Biochemist: The target is the multifunctional methyltransferase subunit TRM112-like protein, from Bilateria: MKLLTHNMLTSHVKGVTKGYPLLIKATEVKVSEVEFNPNFVSRMIPKLEWSALVQAADGLGHLQDLPAELVTDYENNEDFLRKVHRVLLEVEVLEGCLQCPESGREFPISRGVPNMLLNEDEA

The starting design is a 63-residue minibinder: DEAERLAKEFKKLLKDDDLSDELREFAKDIYKIFIKVYKSDNFTEAHEKFFKSRLRILIDFAN

Predicted structure:
Amino acid sequence: MKLLTHNMLTSHVKGVTKGYPLLIKATEVKVSEVEFNPNFVSRMIPKLEWSALVQAADGLGHLQDLPAELVTDYENNEDFLRKVHRVLLEVEVLEGCLQCPESGREFPISRGVPNMLLNEDEA
Amino acid sequence: DEAERLAKEFKKLLKDDDLSDELREFAKDIYKIFIKVYKSDNFTEAHEKFFKSRLRILIDFAN
């Protein structure tokens, strides 16, 4: 699971009003090179929940490259865009779980794919 | 069936030759999560609302 994907996931357990962001409990993390596209990164940034990305990166030990608040004029700041690219696309959680912050429900991550399936009583 | 319509829309998006490689990989990652739930016999209304909204984000980014 890339942190871009994590930013888009919420808990859907019955009675949960806001299960976001999901807490990452990683047991295996892979860092790999992904070709840098500054246009993709700069266009993706306004679609992100920035505080959730920073929190996830901190929990995985990749916080040092991201400010707590989004910088102004980031589109012209290649060094910043490369830092976002690294955190957003190059960090991958292969094994672990995602935990709903409200209900405590855990969704397993296996081979980089979170399983968001609900039990019958959770729907 | 709304889940089947979502699956067809995802497949249509993933077949679009004009997608950037980055957007295609992002859409594939969302689809892997979707298809695991869709292939279960427990695809809920909450799942439908969620994946509809994520698919809209992907389509908006593609345009």

Where do they meet?

Structural biologist: Binder helices 2 and 3 cover a largely hydrophobic surface, including target L4, M8, L9, F40, M44 and the loop from V113 to L118, with target H12 alongside. Every structure here is computed, as is every verdict on binding; nothing is measured. Each step mutates the template, meaning the best design so far.

Biochemist: Is there any binding benefit from F26Y?

Structural biologist: None; it's a predicted liability. In helix 2, either ring rests against target L4, M8 and M44. The added hydroxyl probably suits those greasy neighbors poorly.

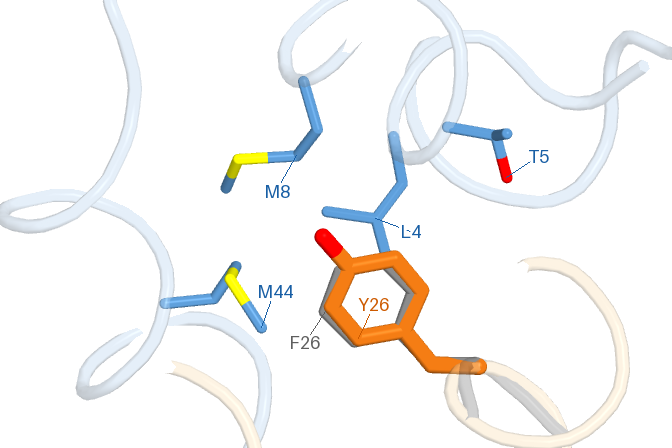
F26Y beside target L4, T5, M8 and M44, with the old side chain gray, the new one orange and target residues blue. Here and below, any dashes link polar atoms that lie close in one sampled model; the discussion ignores those that don't recur across predictions.

Biochemist: Does H47D gain or lose affinity?

Structural biologist: Neither; predicted affinity is about conserved. In helix 3, histidine hydrogen-bonds to the target's M116 backbone and touches L118. Aspartate bonds to target H12 instead, apparently a fair trade.

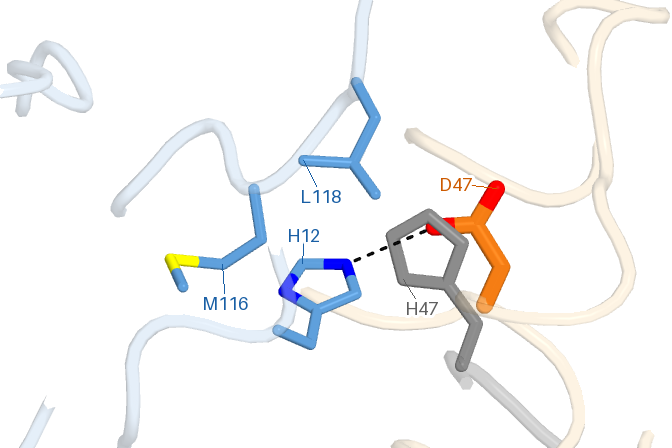
H47D with target H12, M116 and L118.

Biochemist: I only want variants that improve binding. Does L23M with K32E and F50P qualify?

Structural biologist: It doesn't; predicted binding drops sharply. M23 settles against target F40, but E32 largely lets go of target V113. Where F50 covers target M8, L9 and H12, proline reaches only H12. Proline may also disrupt helix 3, though the three mutations can't be separated.

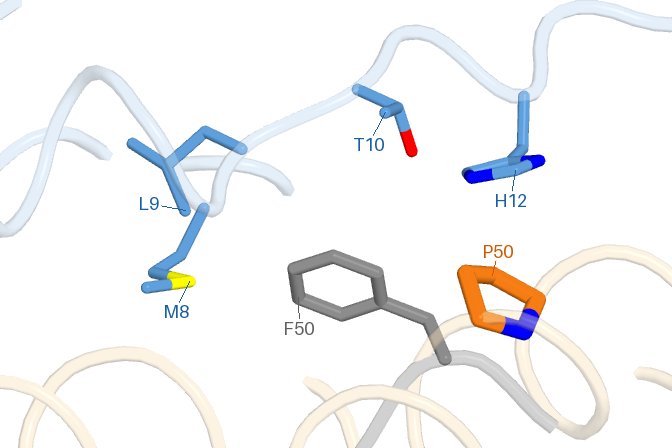
F50P with target M8, L9, T10 and H12.

Biochemist: How should I33Y rank against the template?

Structural biologist: Below it in the predictions. Isoleucine, in helix 2, nestles against target L9, P114 and M116. Tyrosine gains a hydrogen bond to target H12 but leaves P114, and the binder's K32 and K36 lose their contacts. The ring may be too bulky here.

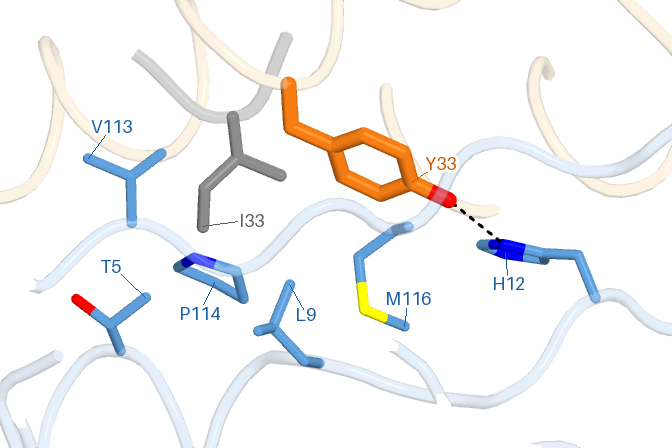
I33Y with target L9, H12, P114 and M116.

Biochemist: If we make D29L, do we lose affinity?

Structural biologist: Yes, predicted affinity falls steeply. Aspartate in helix 2 only grazes target K2 and T5, and the leucine variant has no reliable modelled placement. The charge may matter near that lysine, but the contacts don't settle it.

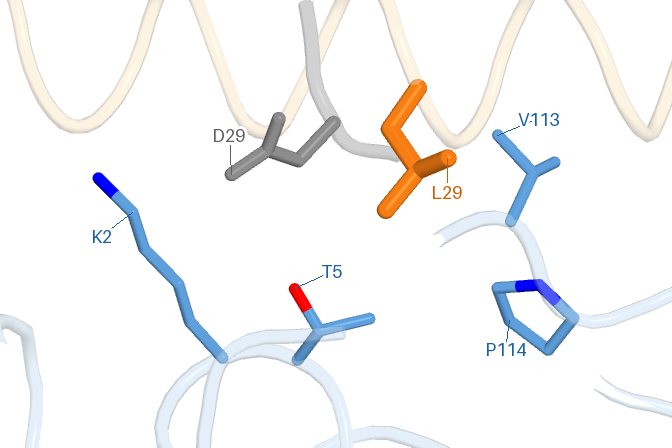
D29L near target K2, T5, V113 and P114.

Biochemist: Could I33A weaken the interaction?

Structural biologist: Yes, it is expected to weaken it greatly, and the complex can't be modelled with confidence. Alanine presumably leaves a gap against target L9, P114 and M116. Taken with tyrosine, that suggests a need for a medium-sized hydrophobe.

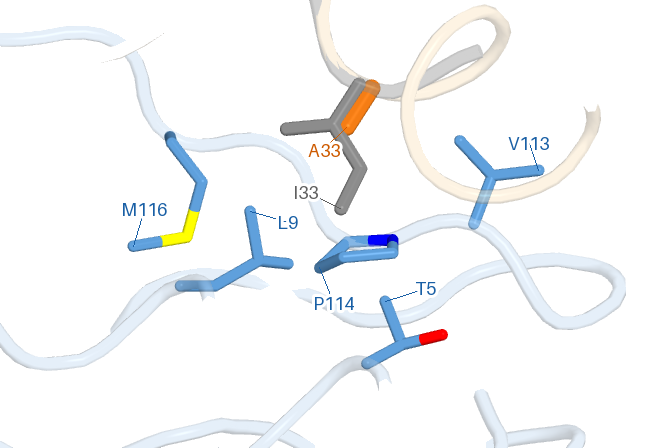
I33A with target L9, P114 and M116.

Biochemist: Does A46R bring any benefit?

Structural biologist: Yes, a large predicted benefit. Alanine in helix 3 simply touches target H12. Arginine keeps that contact and hydrogen-bonds to the backbone of target S11, V13 and V16; its long reach and multiple donors plausibly suit a loop's exposed carbonyls. This becomes the template.

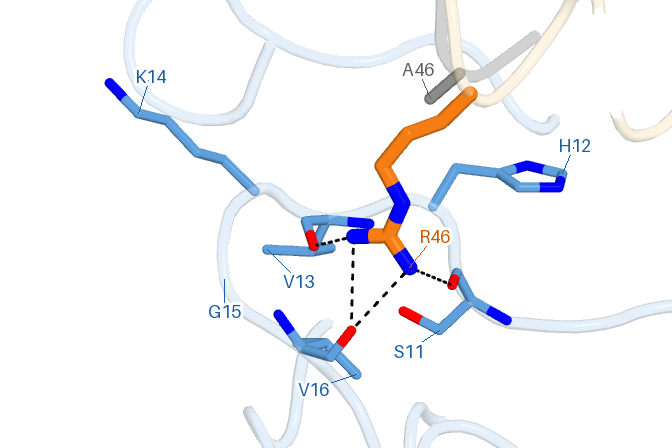
A46R beside target S11, H12, V13 and V16.

Biochemist: From there, does R46Q gain or lose affinity?

Structural biologist: It loses a great deal, as modelled. Glutamine makes none of the three backbone bonds and scarcely reaches target H12. Polarity alone seems insufficient without arginine's length or charge.

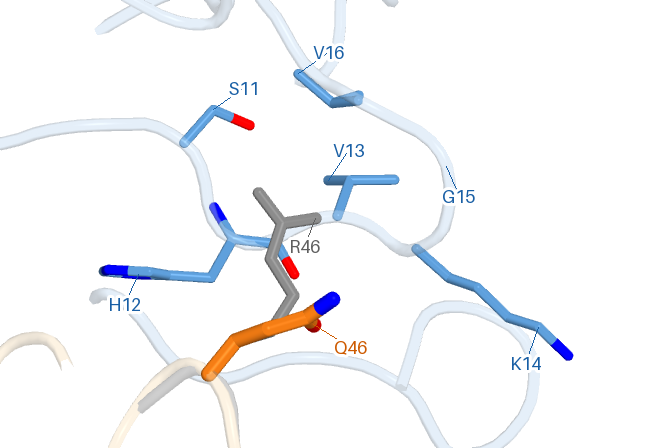
R46Q beside target S11, H12, V13 and V16.

Biochemist: Does N42K with H47D and F61L qualify as an improvement?

Structural biologist: No, computed binding goes down. In the binder's loop, K42 lacks asparagine's bond to the target's L118 backbone. D47 bonds to target H12, and L61 in helix 3 keeps target M44 and K47 but loses the ring's packing on F40 and R43. Binder R46 also loses its three backbone bonds. No single mutation can take the blame.

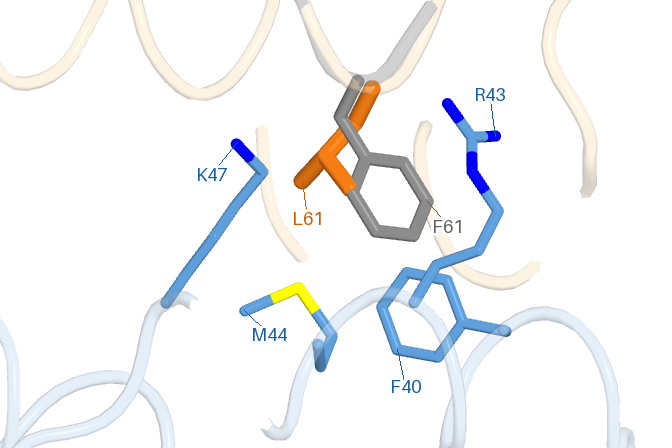
F61L with target F40, R43, M44 and K47.

Biochemist: Where does N42K with F50Y and I57R rank?

Structural biologist: Above the template, by prediction. Y50 gives up target M8 and L9 but stays on T10 and H12, adding a hydrogen bond to T10's backbone. In helix 3, I57 hardly meets the target, whereas R57 lies on target M8 and bonds to the K47 backbone. K42 only brushes target L117, and binder R46 shifts toward target K14, losing its bonds to S11 and V13. The new bonds may explain the gain, but no mutation is isolated. All three join the template.

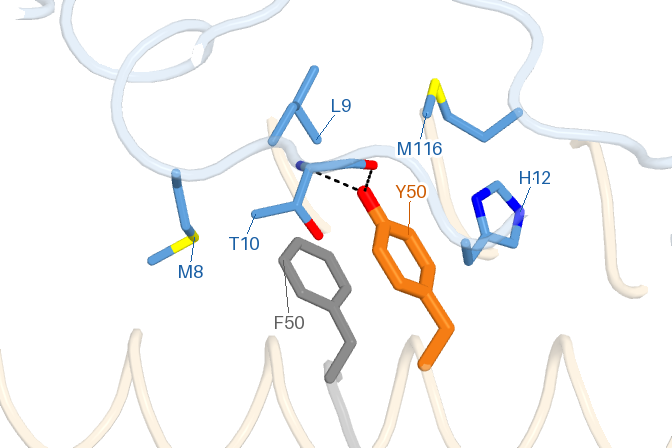
F50Y with target M8, L9, T10 and H12.

Biochemist: Do we lose affinity with V37N?

Structural biologist: No, predicted affinity is roughly kept. Valine in helix 2 touches target M116 and L117. Asparagine retains L117 and hydrogen-bonds to target N115, perhaps offsetting the lost packing.

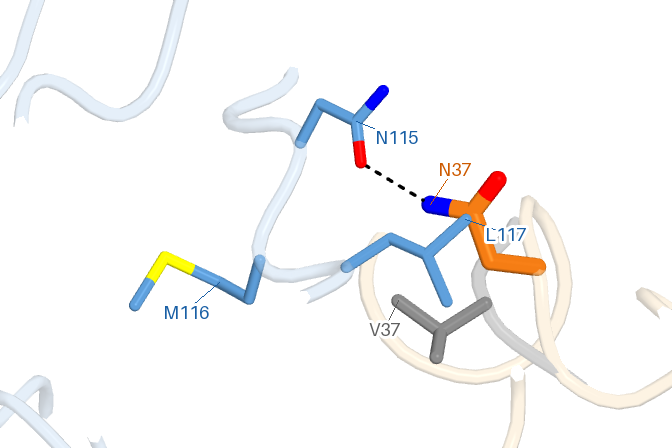
V37N with target N115, M116 and L117.

Biochemist: Could S20E, V37N and H47D together weaken the interaction?

Structural biologist: Yes, severely, in the prediction. Loop residue S20 just skims target F40, while E20 forms a salt bridge with target R43. N37 keeps only target L117, and D47 adds a bond to target H12. Binder K36 and S40 lose hold of target N115 and L117, which may contribute.

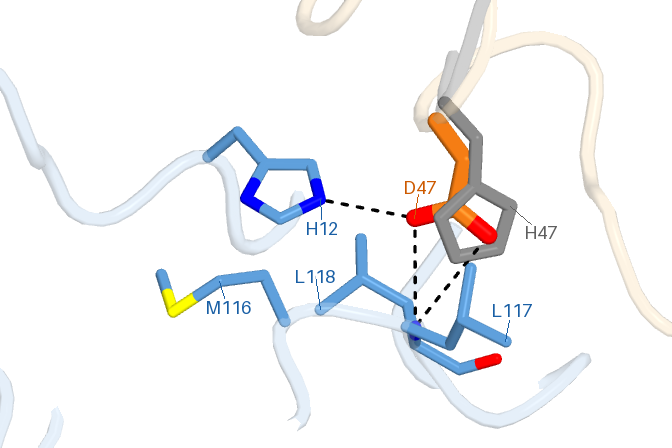
H47D with target H12, M116, L117 and L118.

Biochemist: Any benefit from S20E with L23M and H47D?

Structural biologist: No clear benefit or harm is predicted. E20 again pairs with target R43, and M23 sits on target F40 as leucine does. D47 trades target L117 and L118 for H12. So S20E and H47D can coexist, at least in this combination.

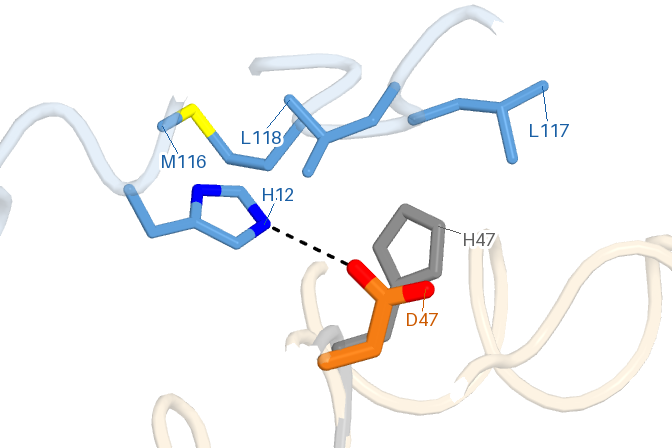
H47D near target H12, M116, L117 and L118.

Biochemist: Does S20E with F26L and V37N gain or lose affinity?

Structural biologist: Neither; modelled affinity holds about steady. L26 keeps target L4 and M8 and exchanges M44 for T5, so that contact stays nonpolar. E20 bridges to target R43, and N37 touches target L117 without M116.

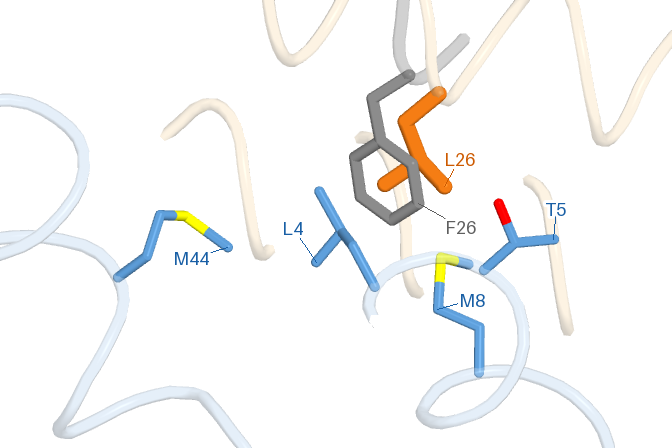
F26L with target L4, T5, M8 and M44.

Biochemist: Does H47D alone qualify as an improvement on the current template?

Structural biologist: It doesn't; predicted binding is essentially flat. Aspartate again bonds to target H12 in place of histidine's contacts with L117 and L118. Since V37N is also neutral alone, their steep loss with S20E may come from changing both residues facing that target loop at once.

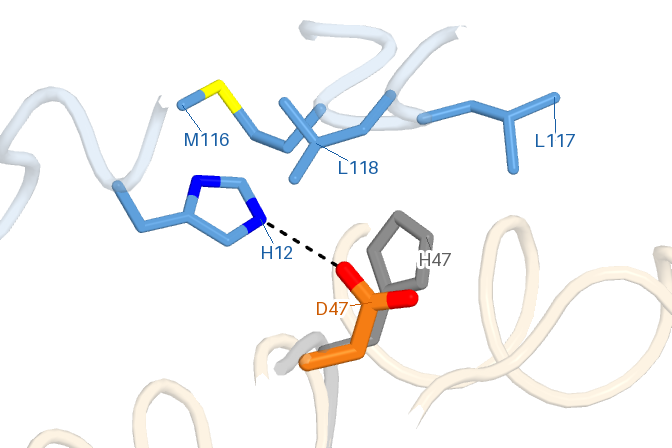
H47D alongside target H12, M116, L117 and L118.

Biochemist: How should V37L rank?

Structural biologist: Below the template in predicted binding. Leucine touches target M116 and L117 just as valine does, so the contacts don't explain the loss.

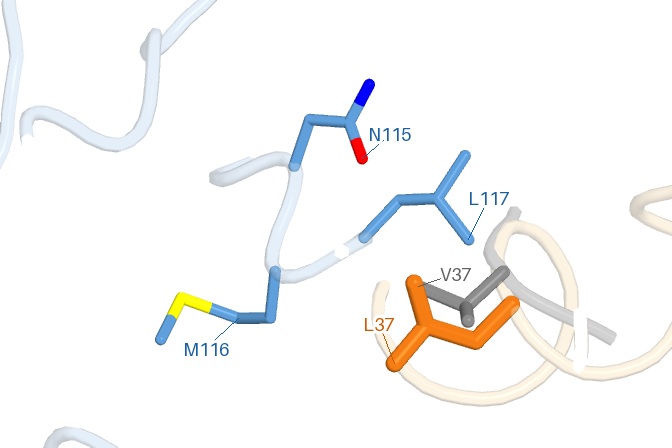
V37L with target N115, M116 and L117.

Biochemist: Which design comes out best overall?

Structural biologist: The one carrying N42K, A46R, F50Y and I57R, which has a confidently modelled interface and is predicted to bind far better than the start: DEAERLAKEFKKLLKDDDLSDELREFAKDIYKIFIKVYKSDKFTERHEKYFKSRLRRLIDFAN

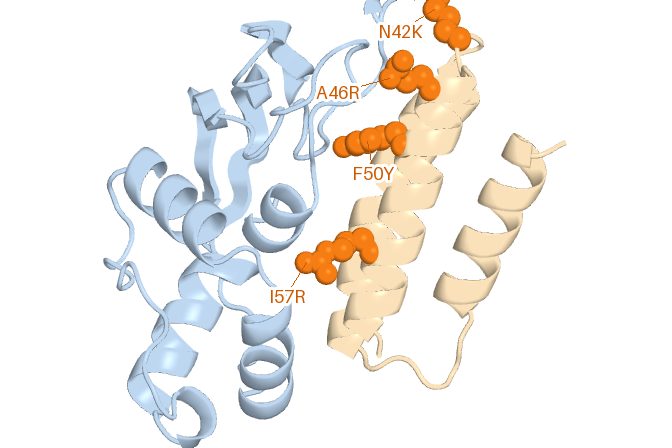
The final complex, with the target pale blue, the binder pale orange and side chains that differ from the start as orange spheres.

Biochemist: So what does this target want from a binder?

Structural biologist: The predictions favor a hydrophobic center with hydrogen bonds around it. On the binder, that means a nonpolar residue at 26 against target L4 and M8, isoleucine at 33 against target L9, P114 and M116, and aspartate kept at 29. F61 covers target M44 and K47, though it is never changed alone. Arginine at 46 gives the clearest single gain and ends up against target K14, L118 and A123. Y50 and R57, favored as a set with K42, bond to the target's backbone, as does R54.

Binder position 37 accepts valine or asparagine, and 47 histidine or aspartate, but changing both is risky. The predictions argue against tyrosine at 26, tyrosine or alanine at 33, leucine at 29 or 37, glutamine at 46 and probably proline at 50.